# Designing a minibinder against a Rudanella DUF2147 domain-containing protein

Target sequence: MKIQAPYFARRIVHGIAILLLLGGWTSSRNADLILGSWLFPARQSTIEVYRENGQYFGRLVEVGAAYQHKLSGNRLLFTNLTFNGKEWNGGKLIHPSSGTQYDVAIQLTNPYTLNVTVYKGLRCFQKNYQLVRK

Starting binder, 63 residues: QEEESEEEKERKEFDKMMEKLDKMKEFLKRLKDAAKGSGNKELAFIISFLLNAVDMYKLTYFL

Predicted starting complex, target first:
Amino acid sequence: MKIQAPYFARRIVHGIAILLLLGGWTSSRNADLILGSWLFPARQSTIEVYRENGQYFGRLVEVGAAYQHKLSGNRLLFTNLTFNGKEWNGGKLIHPSSGTQYDVAIQLTNPYTLNVTVYKGLRCFQKNYQLVRK
Amino acid sequence: QEEESEEEKERKEFDKMMEKLDKMKEFLKRLKDAAKGSGNKELAFIISFLLNAVDMYKLTYFL
């Protein structure tokens, strides 16, 4: 019976290399998981998340009737987000009535739910919102 | 006085709250300007933090 130690070690190395390649591809595809229509369930506001020039944006497409008259003319909510392998960040949230820009970090908690963290500068004061996929 | 719908009552309540928060922001902005004018940068920073907190509280009424 021949000793197969060299073949076994080489198979483990090839397996690790394949897993690393697959990991890189899944990371890329994970960035696009934010795309589509999402609902803020508390106030029933709907956004559409899209990609433009390698960055991610979100537009308010529907809001509650009681609140529509207080919106600014710009319906852009999320701007210039990039995915870092764990979350979408590096961009801004534009306050829908005041226009004030805040920092924002978005995490996919499961395939149907986003956690949106809104803050300014250091994270001494922050607010969290939930988005659910429509 | 005419009968109000539930939607109209909700809108009036929302408008009242927005007015109060906007007046609070205006007051805080004036205080911030006064703090800056007196050279009190620490106070101006604290007031800026309060302004952001009020504005973020307003955000909760839209999301």
């Amino acid at each position: 019976m021949k000793i197969q130690a060299p073949y076994f070690a080489r198979r483990i190395v090839h397996g690790i290399a394949i897993l690393l390649l697959l990991g890189g591809w899944t990371s890329s595809r994970n960035a696009d998981l934010i795309l589509g229509s999402w609902l803020f369930p508390a106030r029933q506001s709907t956004i559409e998340v899209y990609r433009e020039n390698g960055q991610y944006f979100g537009r308010l497409v529907e809001v509650g009737a009681a609140y529509q008259h207080k919106l600014s003319g710009n319906r852009l909510l999320f701007t210039n987000l990039t995915f870092n392998g764990k979350e979408w960040n590096g961009g801004k949230l534009i306050h829908p009535s005041s226009g004030t820009q805040y920092d924002v970090a978005i995490q996919l908690t499961n395939p149907y739910t986003l956690n949106v963290t809104v803050y300014k500068g250091l994270r001494c004061f922050q607010k969290n919102y939930q988005l659910v996929r429509k | 006085q005419e009968e109000e719908s539930e939607e109209e009552k909700e809108r009036k309540e929302f408008d009242k709250m927005m007015e109060k928060l906007d007046k609070m922001k205006e007051f805080l902005k004036r205080l911030k300007d006064a703090a800056k004018g007196s050279g009190n940068k620490e106070l101006a920073f604290i007031i800026s933090f309060l302004l952001n907190a009020v504005d973020m509280y307003k955000l909760t009424y839209f999301l």

The binder met this DUF2147 protein with two helices. Its first helix lay against target Ala66, Tyr67, His69 and Lys70. Its second helix and tail ran from target Phe125 past Tyr102, His95 and Pro96 to Tyr129, Arg43 and Phe40.

All structures and outcomes here are a model's predictions, plausible but never measured. Each variant was built on, and compared with, the best design so far, called the reference.

## Variant 1

The mutations were F14Q, D55Y, T60F and L63M, and the predicted hold on the target was far looser. Binder Phe14 had packed against target Tyr67, His69 and Lys70, whereas glutamine only grazed Lys70. Tyr55 gave up aspartate's hydrogen bonds to target Ser98 and Thr100, and Phe60 lost threonine's bonds to target Arg43 and Tyr129. Met63 kept leucine's packing. The lost polar anchors may explain the drop.

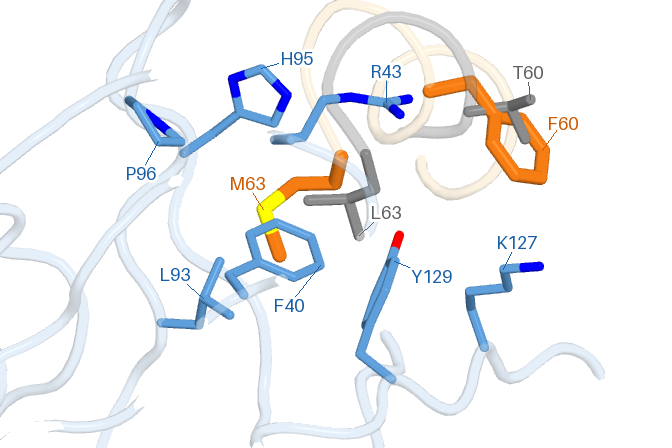
L63M and T60F near target Phe40, Arg43, Lys127 and Tyr129, with the old binder laid onto the new pose, old side chains gray, new ones orange and target residues blue. Dashes in these pictures mark polar contacts in a single prediction; the text goes by what most predictions agree on, which may be fewer bonds.

## Variant 2

After E19P and T60D, the modeled interface was plausibly more stable. Binder Asp60 kept threonine's hydrogen bonds to target Arg43 and Tyr129 and added a salt bridge to Lys127. Binder Glu10 also paired with Arg43. Position 19 had no steady contact before or after, so charge pairing is the likelier explanation, though it was not isolated. Both mutations were carried forward.

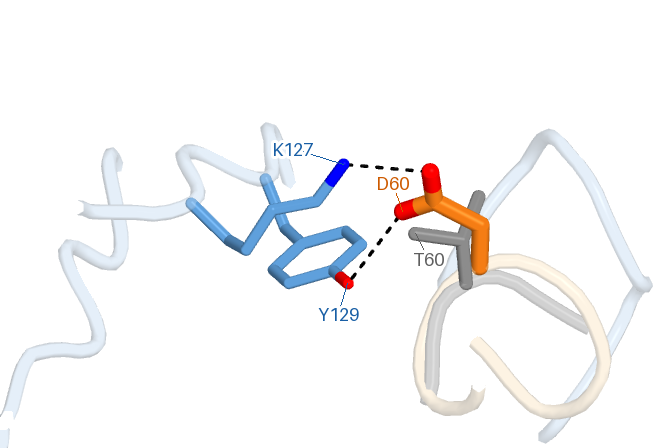
T60D beside target Lys127 and Tyr129.

## Variant 3

With D55I and K58H, predicted affinity trailed the reference by a wide margin. Binder Ile55 still packed on target His95 and Tyr102, but its hydrocarbon side chain could not replace aspartate's hydrogen bonds to Ser98 and Tyr102. His58 lost lysine's bond to target Ser97. This hydroxyl-rich patch probably needs polar partners.

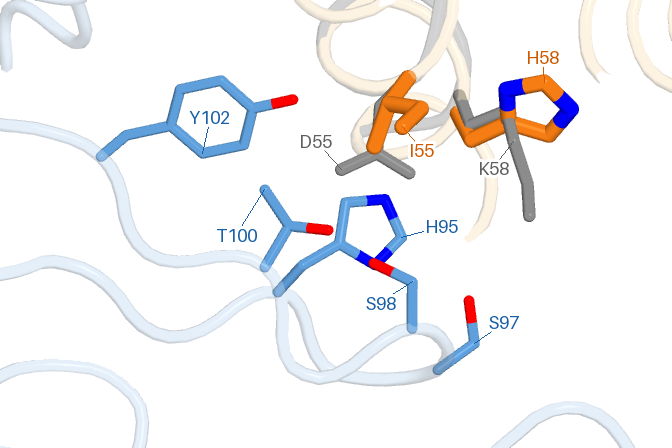
D55I and K58H near target His95, Ser97, Ser98 and Tyr102.

## Variant 4

For E7V, F14A, Y61F and F62I, computed binding was higher. Binder Val7 extended glutamate's packing on target Ala65 to Ala66. Ala14 kept only the contact with target Tyr67, which binder Met18 now joined. Phe61, like tyrosine, hardly touched the target. Ile62 retained target Ser45, Tyr67 and Pro96 but gave up Leu71, His95 and Ser97, while binder Leu63 gained a backbone hydrogen bond to target Arg43.

Smaller side chains may have let the binder settle differently, but no single mutation can be credited. All four entered the reference.

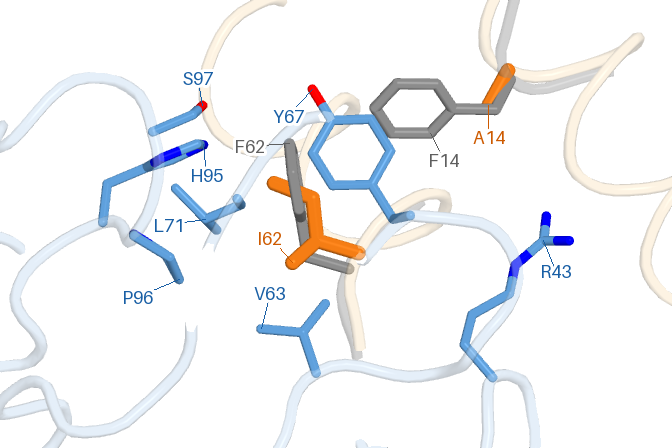
F62I and F14A around target Tyr67, Leu71, His95 and Pro96.

## Variant 5

Modeled together, L50M and K58I appeared to impair binding. Binder position 50 made no steady target contact with either side chain. Ile58 packed on target His95, where lysine had only brushed His95 and Ser97. The contacts do not explain the decline.

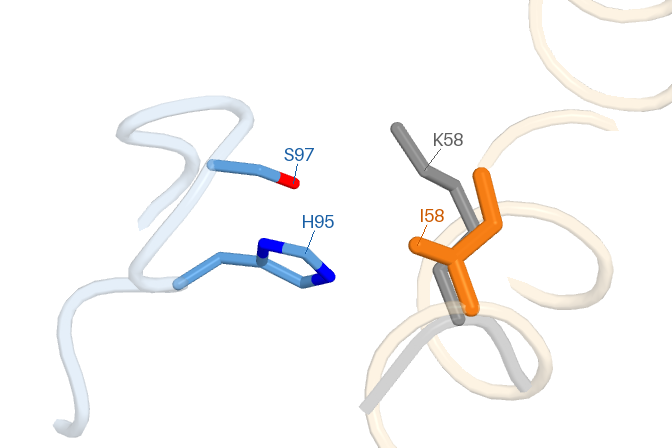
K58I beside target His95 and Ser97.

## Variant 6

Carrying V7I and D60E, the predicted complex appeared about as stable as the reference. Binder Ile7 covered the same target alanines as valine, and Glu60 reproduced aspartate's bonds to target Arg43, Lys127 and Tyr129. Both positions seemed to tolerate an extra carbon when the chemistry was preserved. The reference was unchanged.

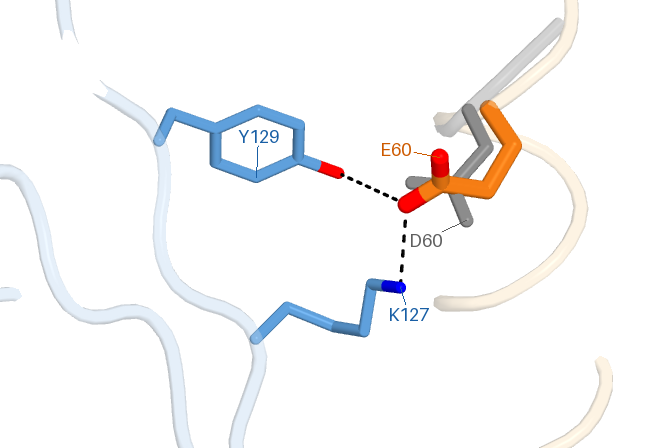
D60E beside target Lys127 and Tyr129.

## Variant 7

The mutations were E10I, R11D, N52H and K58R, and the predicted hold was looser. Binder Ile10 could not keep glutamate's salt bridge to target Arg43; Asp11 took it over but lost arginine's packing on His69. His52 added contact with target Lys120, and Arg58 bonded to Ser97. These gains perhaps failed to offset the loss of first-helix packing on target Ala65 and Tyr67.

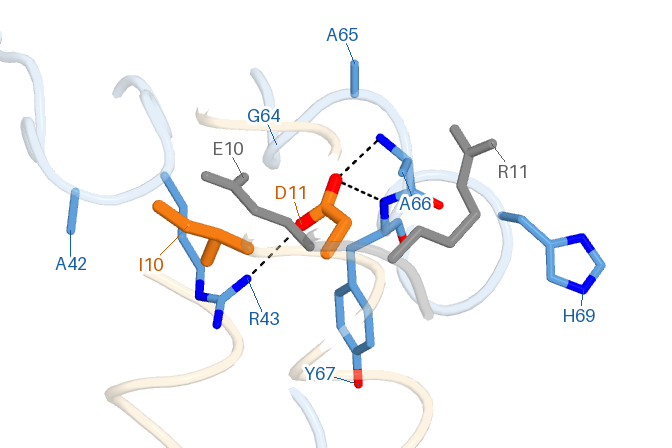
R11D and E10I near target Arg43, Ala66, Tyr67 and His69.

## Variant 8

After L59F and L63F, the modeled interface was plausibly less stable. Both rings touched more of the target than the leucines had: Phe59 added Phe40, Leu77 and Leu93, and Phe63 added Ser45, Leu60, Leu77 and Pro96. More hydrophobic contact did not help, possibly because the rings crowded the same pocket.

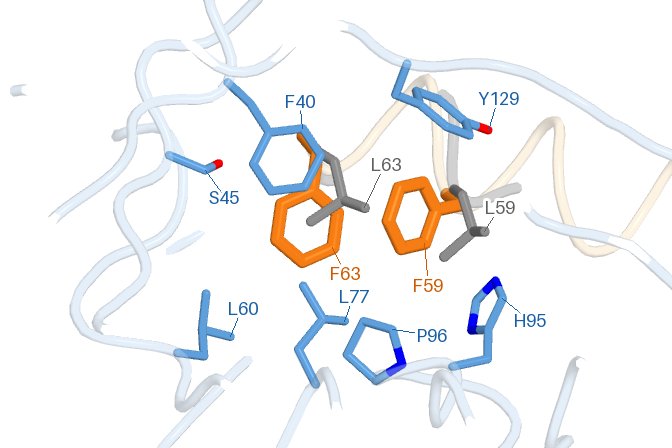
L63F and L59F among target Phe40, Leu60, Leu77, Pro96 and Tyr129.

## Variant 9

With E10I, K25S, N52Q and L63W, predicted affinity fell far below the reference. Binder Trp63 reached beyond target Phe40 to Leu77, Leu93 and Tyr129, and the binder shifted. Ile10 lost the salt bridge to target Arg43, Gln52 moved from target Tyr102 to Lys120 and Phe125, and Ser25 made no steady contact. The bulky indole may have displaced the binder.

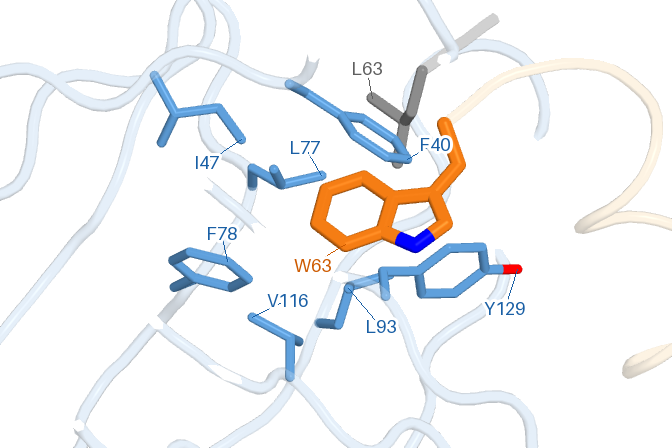
L63W among target Phe40, Leu77, Leu93 and Tyr129.

## Variant 10

For V7A, A53S, D60T and L63W, computed binding was much lower. Binder Trp63 found the same partners as in variant 9, and the pose shifted again, strengthening the suspicion against it. Thr60 kept none of aspartate's bonds to target Arg43, Lys127 and Tyr129. Ser53 largely withdrew from target Phe125, and Ala7 exchanged the target alanines for Tyr67.

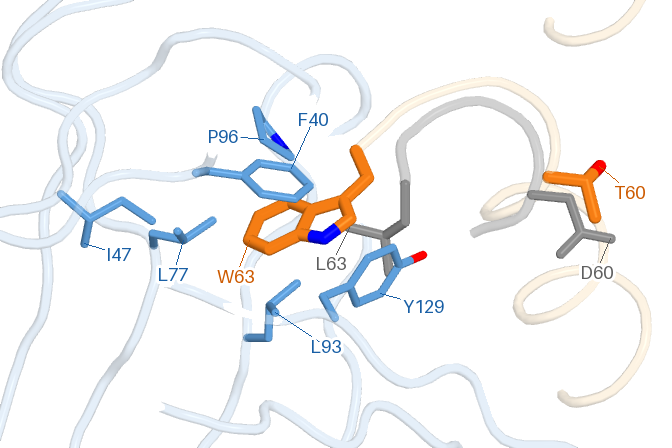
L63W and D60T, with the old binder laid onto the new pose, and target Phe40, Leu77, Leu93 and Tyr129.

## Variant 11

In the model, N52D with I62F appeared to weaken binding. Binder Asp52 added a salt bridge to target Lys120, and the restored Phe62 regained target Leu71, His95 and Ser97. However, binder Leu63 lost its backbone bond to target Arg43, and Asp15 its bond to His69. This fits a preference for isoleucine at 62, although N52D could also be responsible.

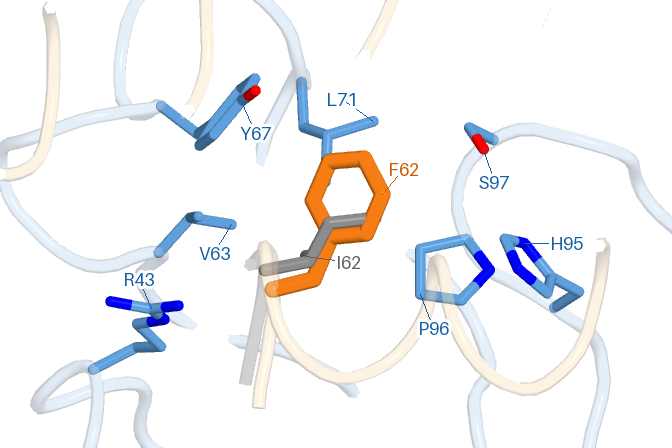
I62F among target Tyr67, Leu71, His95, Pro96 and Ser97.

## Variant 12

Carrying E10D, R11D, A53L and D60E, the predicted complex appeared far less stable than the reference. The shorter binder Asp10 lost the salt bridge to target Arg43, Asp11 lost target His69, and binder Val7 and Ala14 lost their packing. Leu53 still met target Phe125. Glu60 kept its salt bridge and had been tolerated in variant 6, so the first helix was the likelier problem.

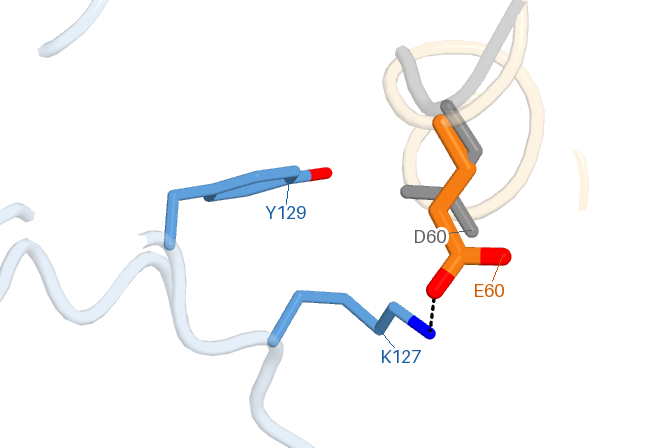
D60E with target Lys127 and Tyr129.

## Variant 13

The mutations were D15S and F61E, and the predicted hold was much looser. Binder Ser15, shorter and uncharged, lost aspartate's hydrogen bond to target His69, and first-helix packing on target Ala65, Ala66 and Tyr67 thinned. Glu61 only grazed target Arg43, without forming a salt bridge. Either mutation could have unsettled the helix.

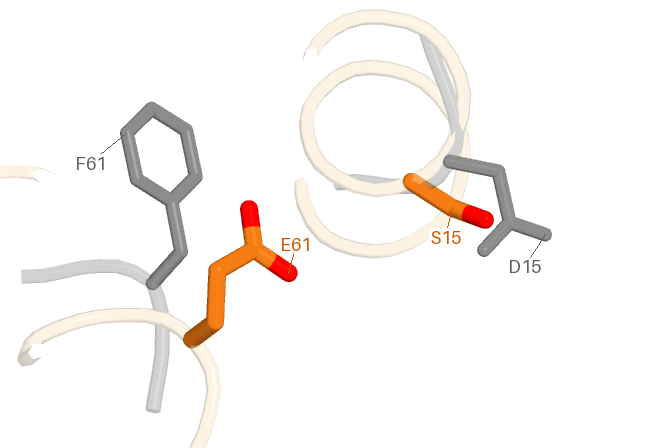
F61E and D15S, with the old binder laid onto the new pose and no target residue near enough to draw.

## Variant 14

After V7N, D15S, K25V and I62L, the modeled interface was plausibly far less stable. Binder Leu62 matched isoleucine's contacts, and position 25 lost only a glancing touch on target Ser98. Polar Asn7 left the target alanines, Ser15 again missed target His69, and binder Glu10 lost its salt bridge. Weakened anchoring of the first helix was the probable cause.

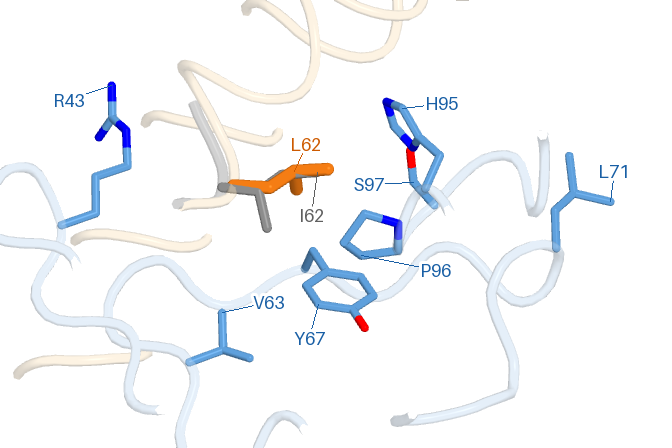
I62L near target Tyr67 and Pro96.

## Variant 15

With N52I, A53V, M56V and L59F, predicted affinity trailed the reference. Binder Val56 lacked methionine's reach to target Val118 and Tyr119, though it touched Lys127. Ile52 left target Tyr102 for Lys120 and Phe125, while Val53 stayed on Phe125. Phe59 added target Leu93, but binder Asp60 lost its bond to target Tyr129. The new shapes may have fitted this surface less well.

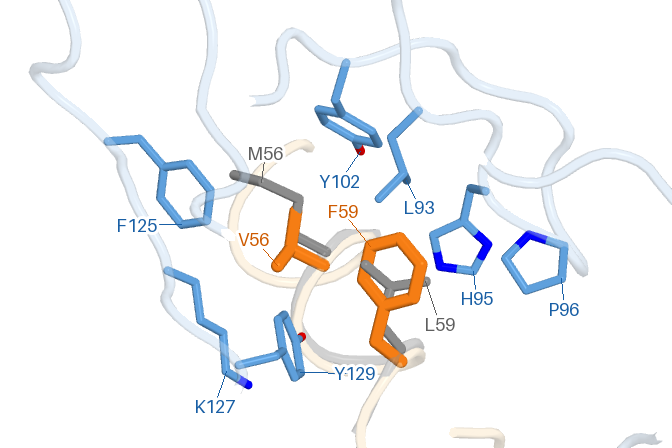
L59F and M56V near target Leu93, His95, Tyr102, Phe125 and Tyr129.

## Variant 16

For Y57I and L59I, computed binding was sharply lower. Binder Leu59 had packed on target His95, Pro96 and Tyr129; Ile59 instead met Tyr102, Val118 and Lys127 in a shifted pose. Ile57 lost tyrosine's light touch on target Lys127. Isoleucine branches closer to the backbone than leucine, which may have spoiled the fit at 59, though Y57I could have altered the binder's own packing.

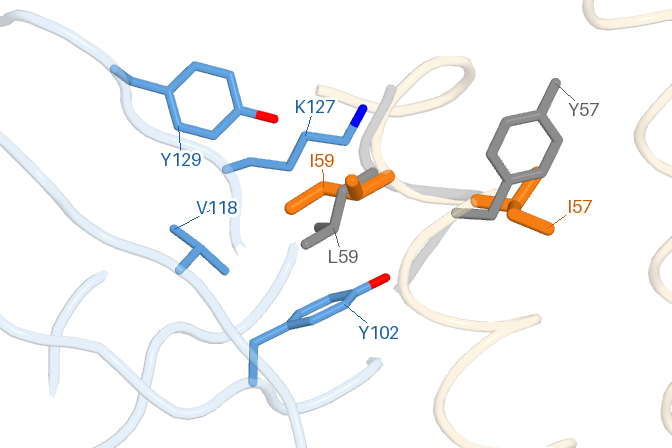
L59I and Y57I with target Tyr102, Val118, Lys127 and Tyr129.

## What the predictions favor

The best design was variant 4, which carried E7V, F14A, E19P, T60D, Y61F and F62I. It was predicted to bind better than the start, with a confidently modeled interface.

Final binder: QEEESEVEKERKEADKMMPKLDKMKEFLKRLKDAAKGSGNKELAFIISFLLNAVDMYKLDFIL

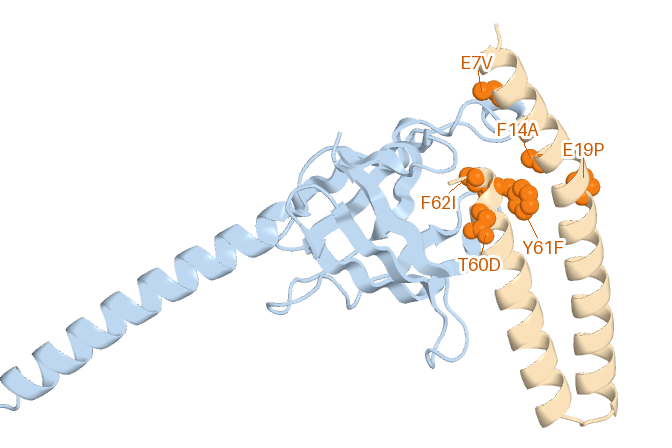
The final complex, with the target pale blue, the binder pale orange and side chains that differ from the start as orange spheres.

Most mutations came in groups, so these preferences are inferences. On the binder's second helix, the predictions favored an acid at 60 for target Lys127 and Tyr129, and Asp55 for target Ser98 and Tyr102. They favored moderately sized hydrophobic side chains nearby: Met56 on target Val118, Leu59 on His95 and Pro96, Ile62 on Tyr67 and Pro96, and Leu63 on Phe40.

On the first helix, they favored valine or isoleucine at 7 against the target alanines, Glu10 for target Arg43, and Arg11 and Asp15 for target His69. Alanine sufficed at 14.

The predictions argued against removing these polar anchors, and against aromatic rings at 59 or 63, especially tryptophan at 63. On this target, additional contact often came with weaker predicted binding, and the favored design kept both helices seated.